# Shaping a nanobody against a DUF1830 domain

An arginine stands out on the surface in question, a long, positively charged side chain in a patch of beta strands rich in leucine, isoleucine and phenylalanine. It belongs to our target, a DUF1830 domain-containing protein from Oscillatoriaceae. The binder is a 125-residue nanobody.

Target sequence: MIETCESSLATSVEEVLCFYTNASTEIQIIRIENTQNIKLERIVFPSEKLLFVGESKAQLEIYTGSKGKEMLFDTIPCASLKLKN

Starting nanobody: DVQLVESGGGLVNPGGSLRLSCAASGRTSSIYVSGWFRQAPGKEREFVVAIFKQGYTLDAVSLEGRFTISRDNAKNTVYLQINSLRPEDTAVYYCASSRSYYINIRHLDENFDYWGQGTLVTVSS

Co-folded model of the target and the binder:
Amino acid sequence: MIETCESSLATSVEEVLCFYTNASTEIQIIRIENTQNIKLERIVFPSEKLLFVGESKAQLEIYTGSKGKEMLFDTIPCASLKLKN
Amino acid sequence: DVQLVESGGGLVNPGGSLRLSCAASGRTSSIYVSGWFRQAPGKEREFVVAIFKQGYTLDAVSLEGRFTISRDNAKNTVYLQINSLRPEDTAVYYCASSRSYYINIRHLDENFDYWGQGTLVTVSS
């Protein structure tokens, strides 16, 4: 059936409300790319707290280091950042 | 540019309900977060509630769930339902919107790019 083929390809992407805190003492750059080429890229200062909607299978990448020489510090699945309360 | 116009304010009795509207026009496709703030006489403007494009909401805990945000995408309109009105709810209510993909909780009002003119809600005694 034509609908079956399309449903296997057109599965809705699960989105979750995420909460992220830069608990470090260093400036971070966070990056995430959703399936529609929507990117979150932002400088996050120490102690900043962000709410954002991410796809559950997407990865939040965290970069640290000097400007222009940032290195990947961590990668966190958005599913693990889901706001629980 | 985006323009926001609030309506629905007025004089209401304690215990009553009121529904405010915020009609958005212009480049509304760039709006990711919409919200409501209020400012009572002699007080700082405070956050009430916000809604993400995807439907998630964030509300101020101190308001005890009496304020509910909703959205009609076909009309580019955001609503604020205020229930169990109290005299301390007397304030100018502002609609606001943001192009940012996120909300910075520590700087909520700085997160919003566009603001309406406000609509006055007065709760009589």
């Amino acid at each position: 059936m034509i609908e079956t083929c399309e449903s296997s390809l057109a599965t809705s992407v699960e989105e979750v409300l995420c909460f992220y805190t830069n608990a470090s003492t260093e400036i971070q750059i966070i990056r995430i790319e959703n399936t529609q080429n929507i990117k979150l890229e932002r400088i996050v200062f120490p102690s900043e707290k962000l709410l954002f909607v991410g796809e559950s299978k997407a990865q939040l990448e965290i970069y640290t280091g000097s400007k222009g020489k940032e290195m990947l510090f961590d990668t966190i699945p958005c599913a693990s950042l889901k706001l629980k309360n | 540019d985006v323009q926001l116009v609030e309506s629905g304010g007025g004089l209401v009795n304690p215990g009553g309900s009121l529904r405010l509207s915020c009609a958005a026009s212009g480049r509304t496709s760039s709006i990711y977060v919409s919200g409501w703030f209020r400012q009572a006489p002699g007080k700082e403007r405070e956050f009430v509630v916000a809604i993400f494009k995807q439907g998630y909401t964030l509300d101020a805990v101190s308001l005890e769930g009496r304020f509910t945000i909703s959205r009609d995408n076909a009309k580019n309109t955001v609503y604020l339902q205020i229930n169990s009105l109290r005299p301390e709810d007397t304030a100018v209510y502002y609609c606001a919107s943001s192009r940012s993909y996120y909300i910075n909780i520590r700087h909520l009002d700085e997160n919003f790019d566009y603001w309406g003119q406000g609509t006055l809600v007065t709760v009589s005694s």

All structures and binding outcomes here are computed, and none comes from a measurement. Residues are numbered sequentially along each chain, without an antibody numbering scheme. Every substitution is in the nanobody, and each variant is built from and compared with the current lead. At first that is the starting design, which has no reliable modelled position on the target.

## 1. Tyr32Ile, Gln54Asn and Tyr56His

Q: What comes of Tyr32Ile in CDR1, together with Gln54Asn and Tyr56His in CDR2?

A: Predicted affinity falls. All three side chains get smaller, but neither design settles into a dependable pose, so there are no contacts to explain the difference. The starting design remains the lead.

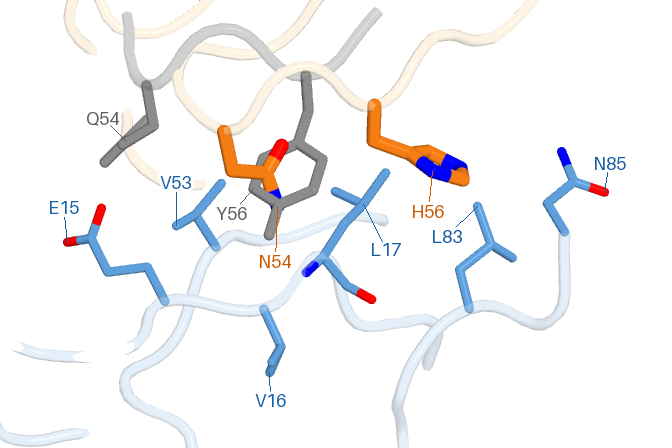
Tyr56His and Gln54Asn near target Glu15, Val16, Leu17 and Val53, with old side chains in gray, new ones in orange and target residues in blue. Here and below, any dashes link polar atoms that lie close in one sampled model; only those that persist from model to model count as bonds in the text.

## 2. Tyr56Phe and Ile103Leu

Q: How does Tyr56Phe in CDR2 fare alongside Ile103Leu in CDR3?

A: The pair is predicted to strengthen binding, and becomes the current lead. A defined pose emerges, with Phe56 resting against target Glu15, Val16, Leu17 and Val53, and Leu103 forming a backbone-to-backbone hydrogen bond with target Leu51. Shedding a hydroxyl may suit that largely nonpolar patch, though either substitution could be responsible.

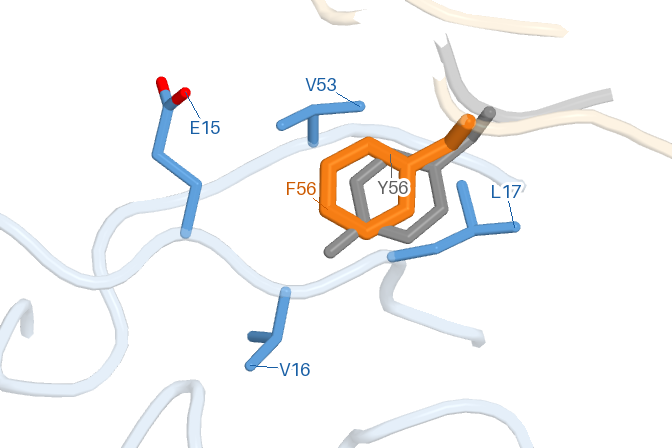
Tyr56Phe beside target Glu15, Val16, Leu17 and Val53.

## 3. Phe56Trp, Tyr101Ile and Leu103Ile

Q: What if Phe56Trp is combined with Tyr101Ile and Leu103Ile in CDR3?

A: Predicted affinity drops sharply, and the lead stays. The pose becomes uncertain, taking with it the contacts of Phe56 and Leu103, and Tyr101's faint brush with target Leu40, Leu51, Phe52 and Val53. Tryptophan may be too bulky at 56, but three simultaneous changes leave the cause open.

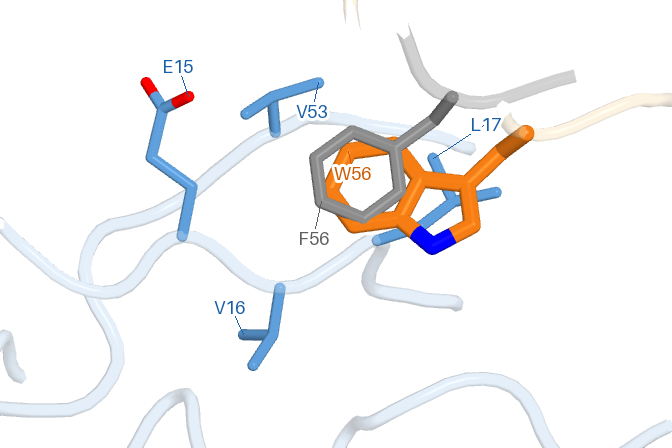
Phe56Trp with target Glu15, Val16, Leu17 and Val53.

## 4. Tyr101Phe, Leu103Tyr and Ile105Asp

Q: How does CDR3 respond to Tyr101Phe, Leu103Tyr and Ile105Asp?

A: The set is predicted to be severely damaging and is dropped. In the lead, Ile105 lies against target Phe19, Lys49 and Leu51, and its backbone hydrogen-bonds to that of Lys49. The variant has no trustworthy pose. A charged aspartate is plausibly costly beside Phe19 and Leu51, although the other substitutions may contribute.

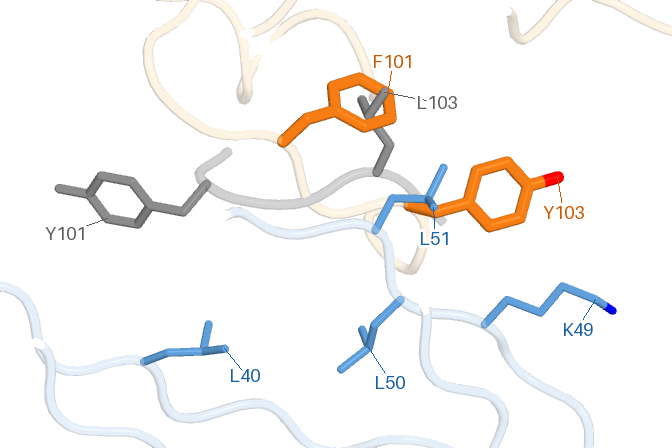
Leu103Tyr and Tyr101Phe near target Leu40, Lys49, Leu50 and Leu51.

## 5. Leu58Phe and Tyr102Ala

Q: What follows from Leu58Phe in CDR2 and Tyr102Ala in CDR3?

A: Predicted affinity rises, and both substitutions carry forward. Phe58 touches target Leu51, as the leucine did. Tyr102 lay against target Leu40 and Arg42 and hydrogen-bonded to the latter; Ala102 bonds to Arg42 through its backbone. Elsewhere, binder Gln54 gains contact with target Glu15, while binder Asn104 leaves target Leu50. These small exchanges do not clearly explain the gain.

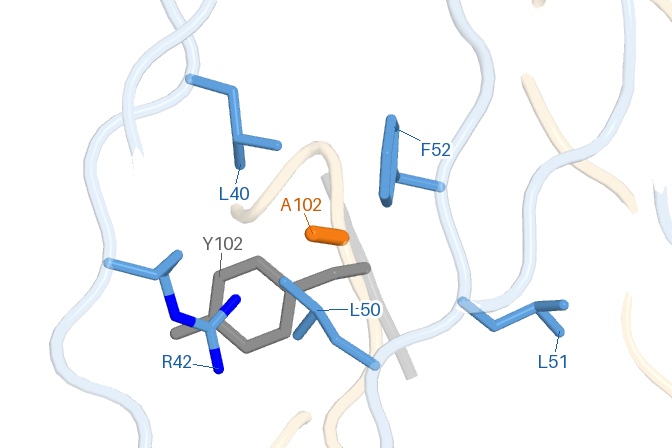
Tyr102Ala among target Leu40, Arg42, Leu50, Leu51 and Phe52.

## 6. Tyr101Ala and Ile105Ala

Q: What happens when CDR3 is trimmed by Tyr101Ala and Ile105Ala?

A: The pair is predicted to be tolerated, with little change, so the lead stands. Tyr101 by now sits against target Ile38 and Lys39, whereas Ala101 only grazes target Leu51, Phe52 and Val53. Ala105 gives up target Phe19 and Leu51 but keeps its contact and backbone hydrogen bond with Lys49. The backbone may matter more here than either side chain.

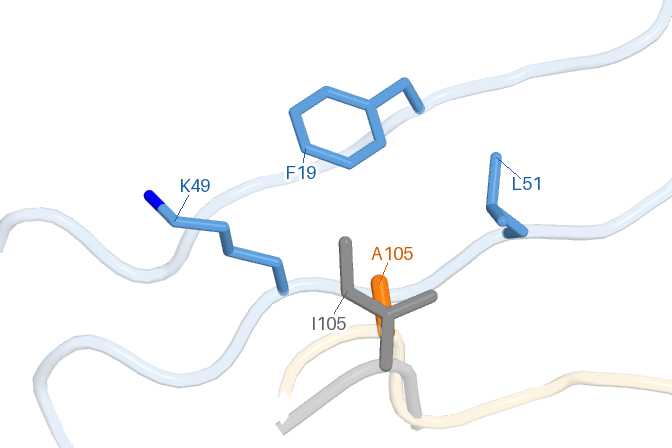
Ile105Ala beside target Phe19, Lys49 and Leu51.

## 7. Tyr101Phe, Ala102Ser and Leu103Glu

Q: What do the consecutive substitutions Tyr101Phe, Ala102Ser and Leu103Glu do?

A: They are predicted to impair binding greatly and are set aside. The model cannot place the variant reliably, so the backbone bonds from binder 102 and 103 to target Arg42 and Leu51 are no longer seen. Added polarity beside a nonpolar strand is a possible cause, but no substitution is isolated.

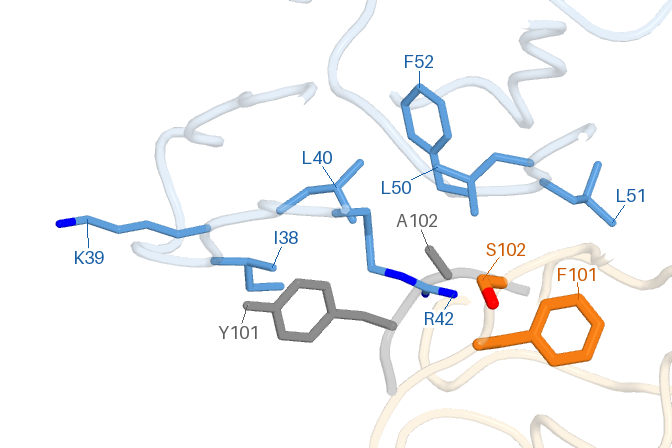
Tyr101Phe and Ala102Ser laid onto the earlier design's pose, near target Ile38, Lys39, Leu40 and Arg42.

## 8. Phe58Tyr and Leu103Phe

Q: Where do Phe58Tyr and Leu103Phe take the design?

A: Predicted affinity decreases, leaving the lead in place. Tyr58 keeps target Leu51 and adds Leu83, while Phe103 preserves the backbone bond to Leu51. Binder Gln54 gains a hydrogen bond to target Glu15 but loses contact with target Val53, which binder Tyr101 now touches and bonds to through the backbone. These mostly added contacts do not account for the decline.

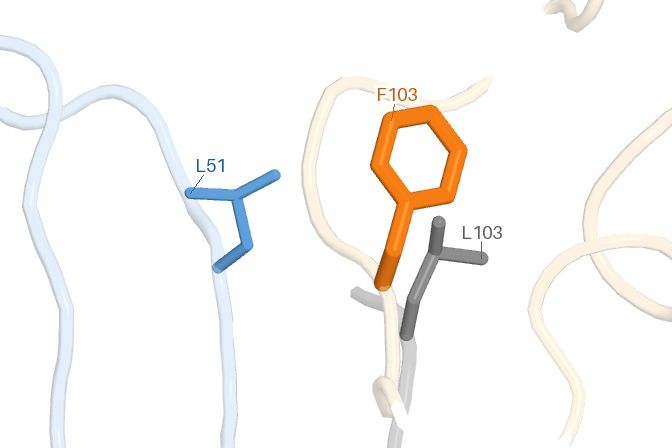
Leu103Phe next to target Leu51.

## 9. Phe52Tyr and Ala102Ser

Q: What is the effect of Phe52Tyr in CDR2 with Ala102Ser?

A: Binding is predicted to weaken drastically, so neither is kept. The binder's Phe52 nestles against target Leu17, Leu51, Val53 and the target's own Phe52. With a new hydroxyl at both 52 and 102, the pose is lost. Either could be hard to accommodate among nonpolar neighbors.

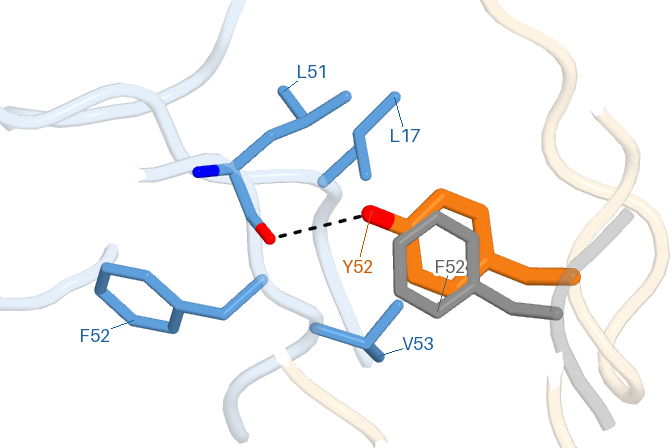
Binder Phe52Tyr with target Leu17, Leu51, Phe52 and Val53.

## 10. Phe52Asn

Q: What does Phe52Asn do on its own?

A: Predicted affinity plunges, and the lead is unchanged. No convincing pose survives, and this time a single substitution is responsible. A small polar amide probably cannot replace the ring's hydrophobic cover over target Leu17, Leu51, Phe52 and Val53.

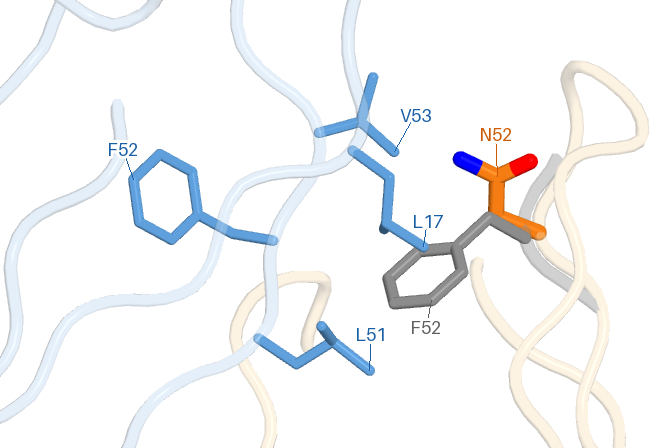
Binder Phe52Asn laid onto the earlier design's pose, facing target Leu17, Leu51, Phe52 and Val53.

## 11. Phe52Ile, Phe56Tyr and Ile105Lys

Q: How do Phe52Ile, Phe56Tyr and Ile105Lys work together?

A: The trio is predicted to be highly damaging and goes no further. All three original residues make hydrophobic contacts, and the variant cannot be positioned with confidence. Ile52 offers less surface, Tyr56 restores a hydroxyl, and Lys105 would bring positive charge near target Lys49. Any of these might be to blame.

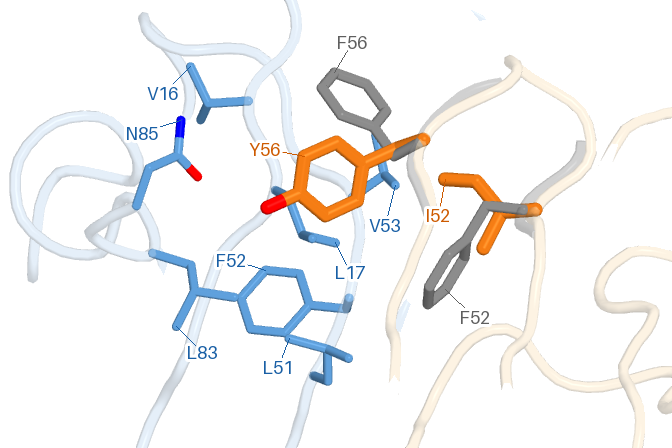
Phe56Tyr and Phe52Ile laid onto the earlier design's pose, near target Val16, Leu17, Leu51, Phe52 and Val53.

## 12. Asn111Glu

Q: What results from Asn111Glu, late in CDR3?

A: It is predicted to improve binding and joins the lead. Asn111 only just reaches target Arg42, while the longer, negatively charged glutamate forms a salt bridge with it, the likely source of the gain. Binder Asn104 also meets target Glu48, and binder Arg106 hydrogen-bonds to the backbone of target Ser47. Binder Gln54 loses touch with target Glu15.

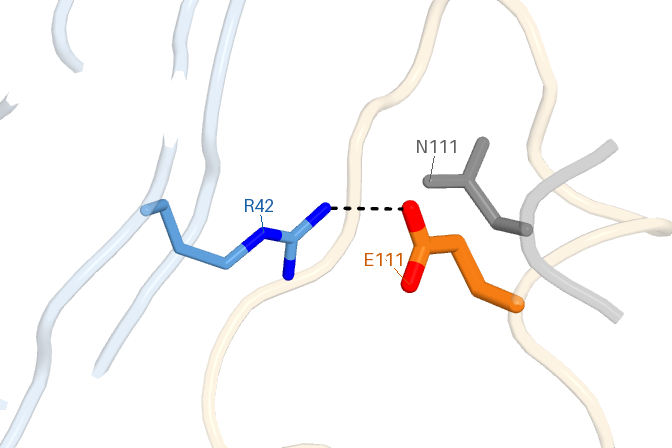
Asn111Glu beside target Arg42.

## 13. Ala102Phe

Q: What changes with Ala102Phe?

A: Predicted affinity increases, giving a new lead. Alanine's side chain reaches only target Leu40, but the ring spreads across target Ile30, Leu40, Arg42, Leu50 and Phe52, and the backbone bond to Arg42 holds. The pose shifts, bringing binder Tyr101 against target Leu40 and Phe52. Phenylalanine seems to fill a hydrophobic hollow, without the hydroxyl carried by the original tyrosine.

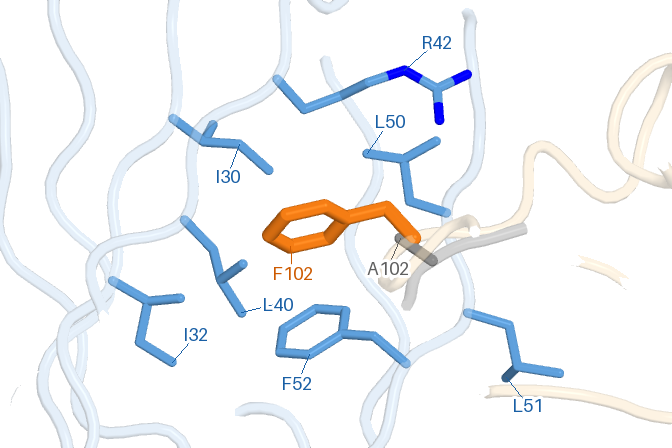
Ala102Phe among target Ile30, Ile32, Leu40, Arg42, Leu50 and Phe52.

## 14. Phe102Leu

Q: How does Phe102Leu compare?

A: Leucine is predicted to weaken binding, so Phe102 stays. It retains target Leu40, Phe52 and the backbone bond to Arg42, but no longer lies against Ile30, Arg42 or Leu50. Binder Tyr101 loses target Phe52 and a hydrogen bond to the target Val53 backbone, although binder Asn104 regains target Leu50. The smaller side chain probably fills the hollow less completely.

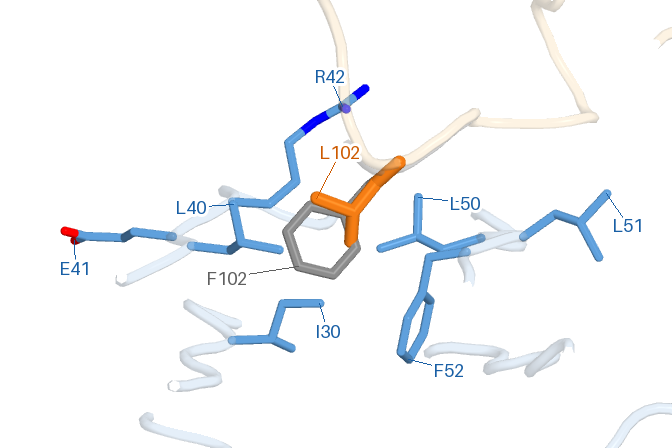
Phe102Leu with target Ile30, Leu40, Arg42, Leu50 and Phe52.

## 15. Leu103Pro

Q: What does Leu103Pro do to the middle of CDR3?

A: Predicted affinity falls steeply, and Leu103 is retained. The contacts offer little explanation: a backbone hydrogen bond with target Leu51 persists, and binder Phe102 even adds target Ile32. Proline lacks a backbone NH and restricts the chain's shape, so it may strain a segment that pairs with a target strand.

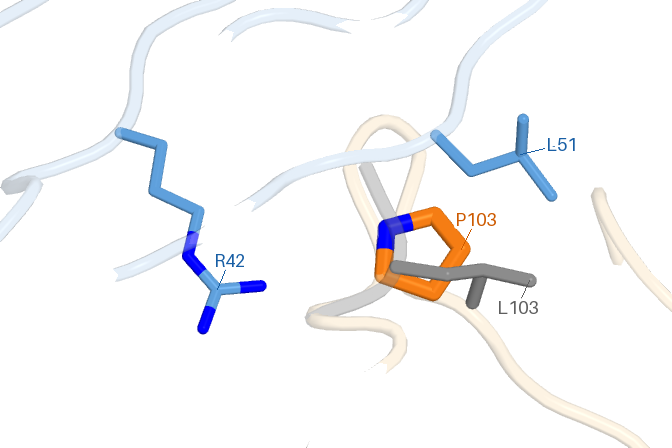
Leu103Pro near target Arg42 and Leu51.

## 16. Phe52His and Phe56Tyr

Q: What happens when the CDR2 rings are exchanged through Phe52His and Phe56Tyr?

A: The pair is predicted to impair binding severely, and the lead holds. Both phenylalanines lean on target Leu17 and Val53, and their replacements yield no credible pose. Both new rings are more polar, suggesting that aromatic character alone is insufficient, though their effects cannot be separated.

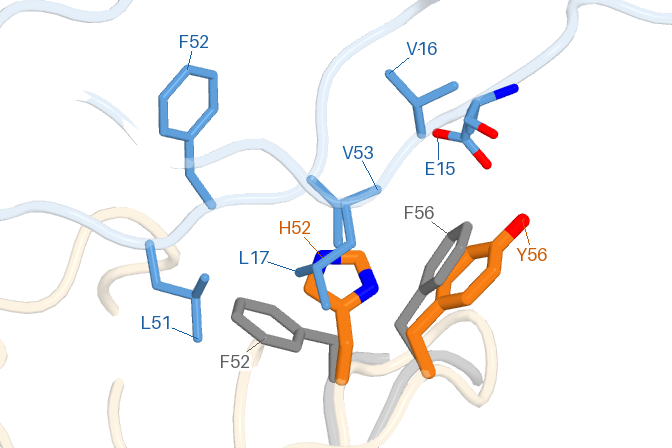
Phe56Tyr and Phe52His laid onto the earlier design's pose, near target Glu15, Val16, Leu17, Leu51, Phe52 and Val53.

## 17. Phe52Arg

Q: How does the interface respond to Phe52Arg?

A: A large decrease in predicted affinity leaves the lead as it is. The pose shifts, and Arg52 abandons the patch around target Leu17 and Leu51 to touch target Phe45 and Glu48, forming a salt bridge with the latter. That charge pair apparently cannot repay the lost hydrophobic contact.

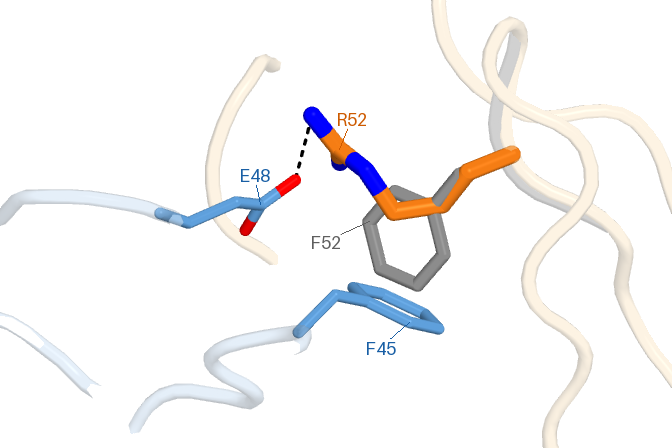
Phe52Arg with target Phe45 and Glu48, the old binder laid onto the new pose.

## 18. Phe52Trp, Asn104Asp and His107Phe

Q: What comes of Phe52Trp with Asn104Asp and His107Phe in CDR3?

A: The combination is predicted to be advantageous and becomes the lead. Trp52 keeps target Leu17, Leu51 and Val53, though not target Phe52. Phe107 settles against target Leu51, where histidine had no consistent contact. Asp104 trades a hydrogen bond with target Glu48 for an approach between like charges.

Elsewhere, binder Gln54 hydrogen-bonds to target Glu15, binder Phe58 reaches target Leu83, and binder Tyr101 reaches target Ile32. Added hydrophobic contact may outweigh the repulsion, but no one substitution can claim the gain.

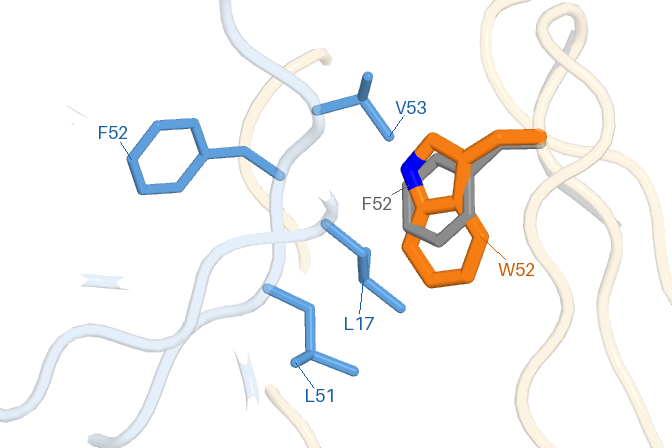
Binder Phe52Trp with target Leu17, Leu51, Phe52 and Val53.

## The resulting design

Variant 18 is the best overall, with a confidently modelled interface and predicted binding far stronger than at the start. It carries Phe52Trp, Tyr56Phe, Leu58Phe, Tyr102Phe, Ile103Leu, Asn104Asp, His107Phe and Asn111Glu.

Final nanobody: DVQLVESGGGLVNPGGSLRLSCAASGRTSSIYVSGWFRQAPGKEREFVVAIWKQGFTFDAVSLEGRFTISRDNAKNTVYLQINSLRPEDTAVYYCASSRSYFLDIRFLDEEFDYWGQGTLVTVSS

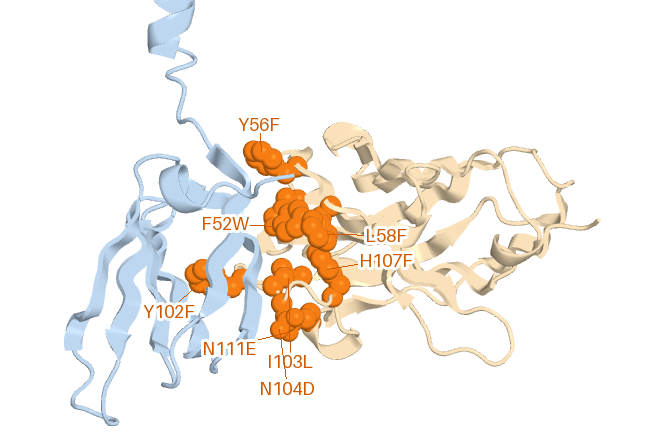
The whole final complex, with the target in pale blue, the binder in pale orange and side chains that differ from the start as orange spheres.

## What this target wants from a binder

The predictions favor large hydrophobic rings over the target's Leu17, Leu51 and Val53. Binder position 52 does best with phenylalanine or tryptophan, supported by phenylalanines at 56, 58 and 107, although those three arrived alongside other changes. Binder Gln54 supplies a polar partner for target Glu15.

In CDR3, they favor phenylalanine at 102, filling the hollow around target Ile30, Leu40 and Phe52, and glutamate at 111 to pair with target Arg42. Leucine at 103 and isoleucine at 105 accompany backbone bonds to target Leu51 and Lys49. Tyr101 adds contacts, though alanines at 101 and 105 were together tolerated in an earlier lead.

The clearest things to avoid, by these predictions, are asparagine or arginine at 52, proline at 103 and shrinking Phe102 to leucine. Tyrosine at 56 and charges at 103 or 105 are suspect, but were tested only in combinations. Asp104, close to the like charge of target Glu48, may be a passenger and is not a feature to copy on this evidence.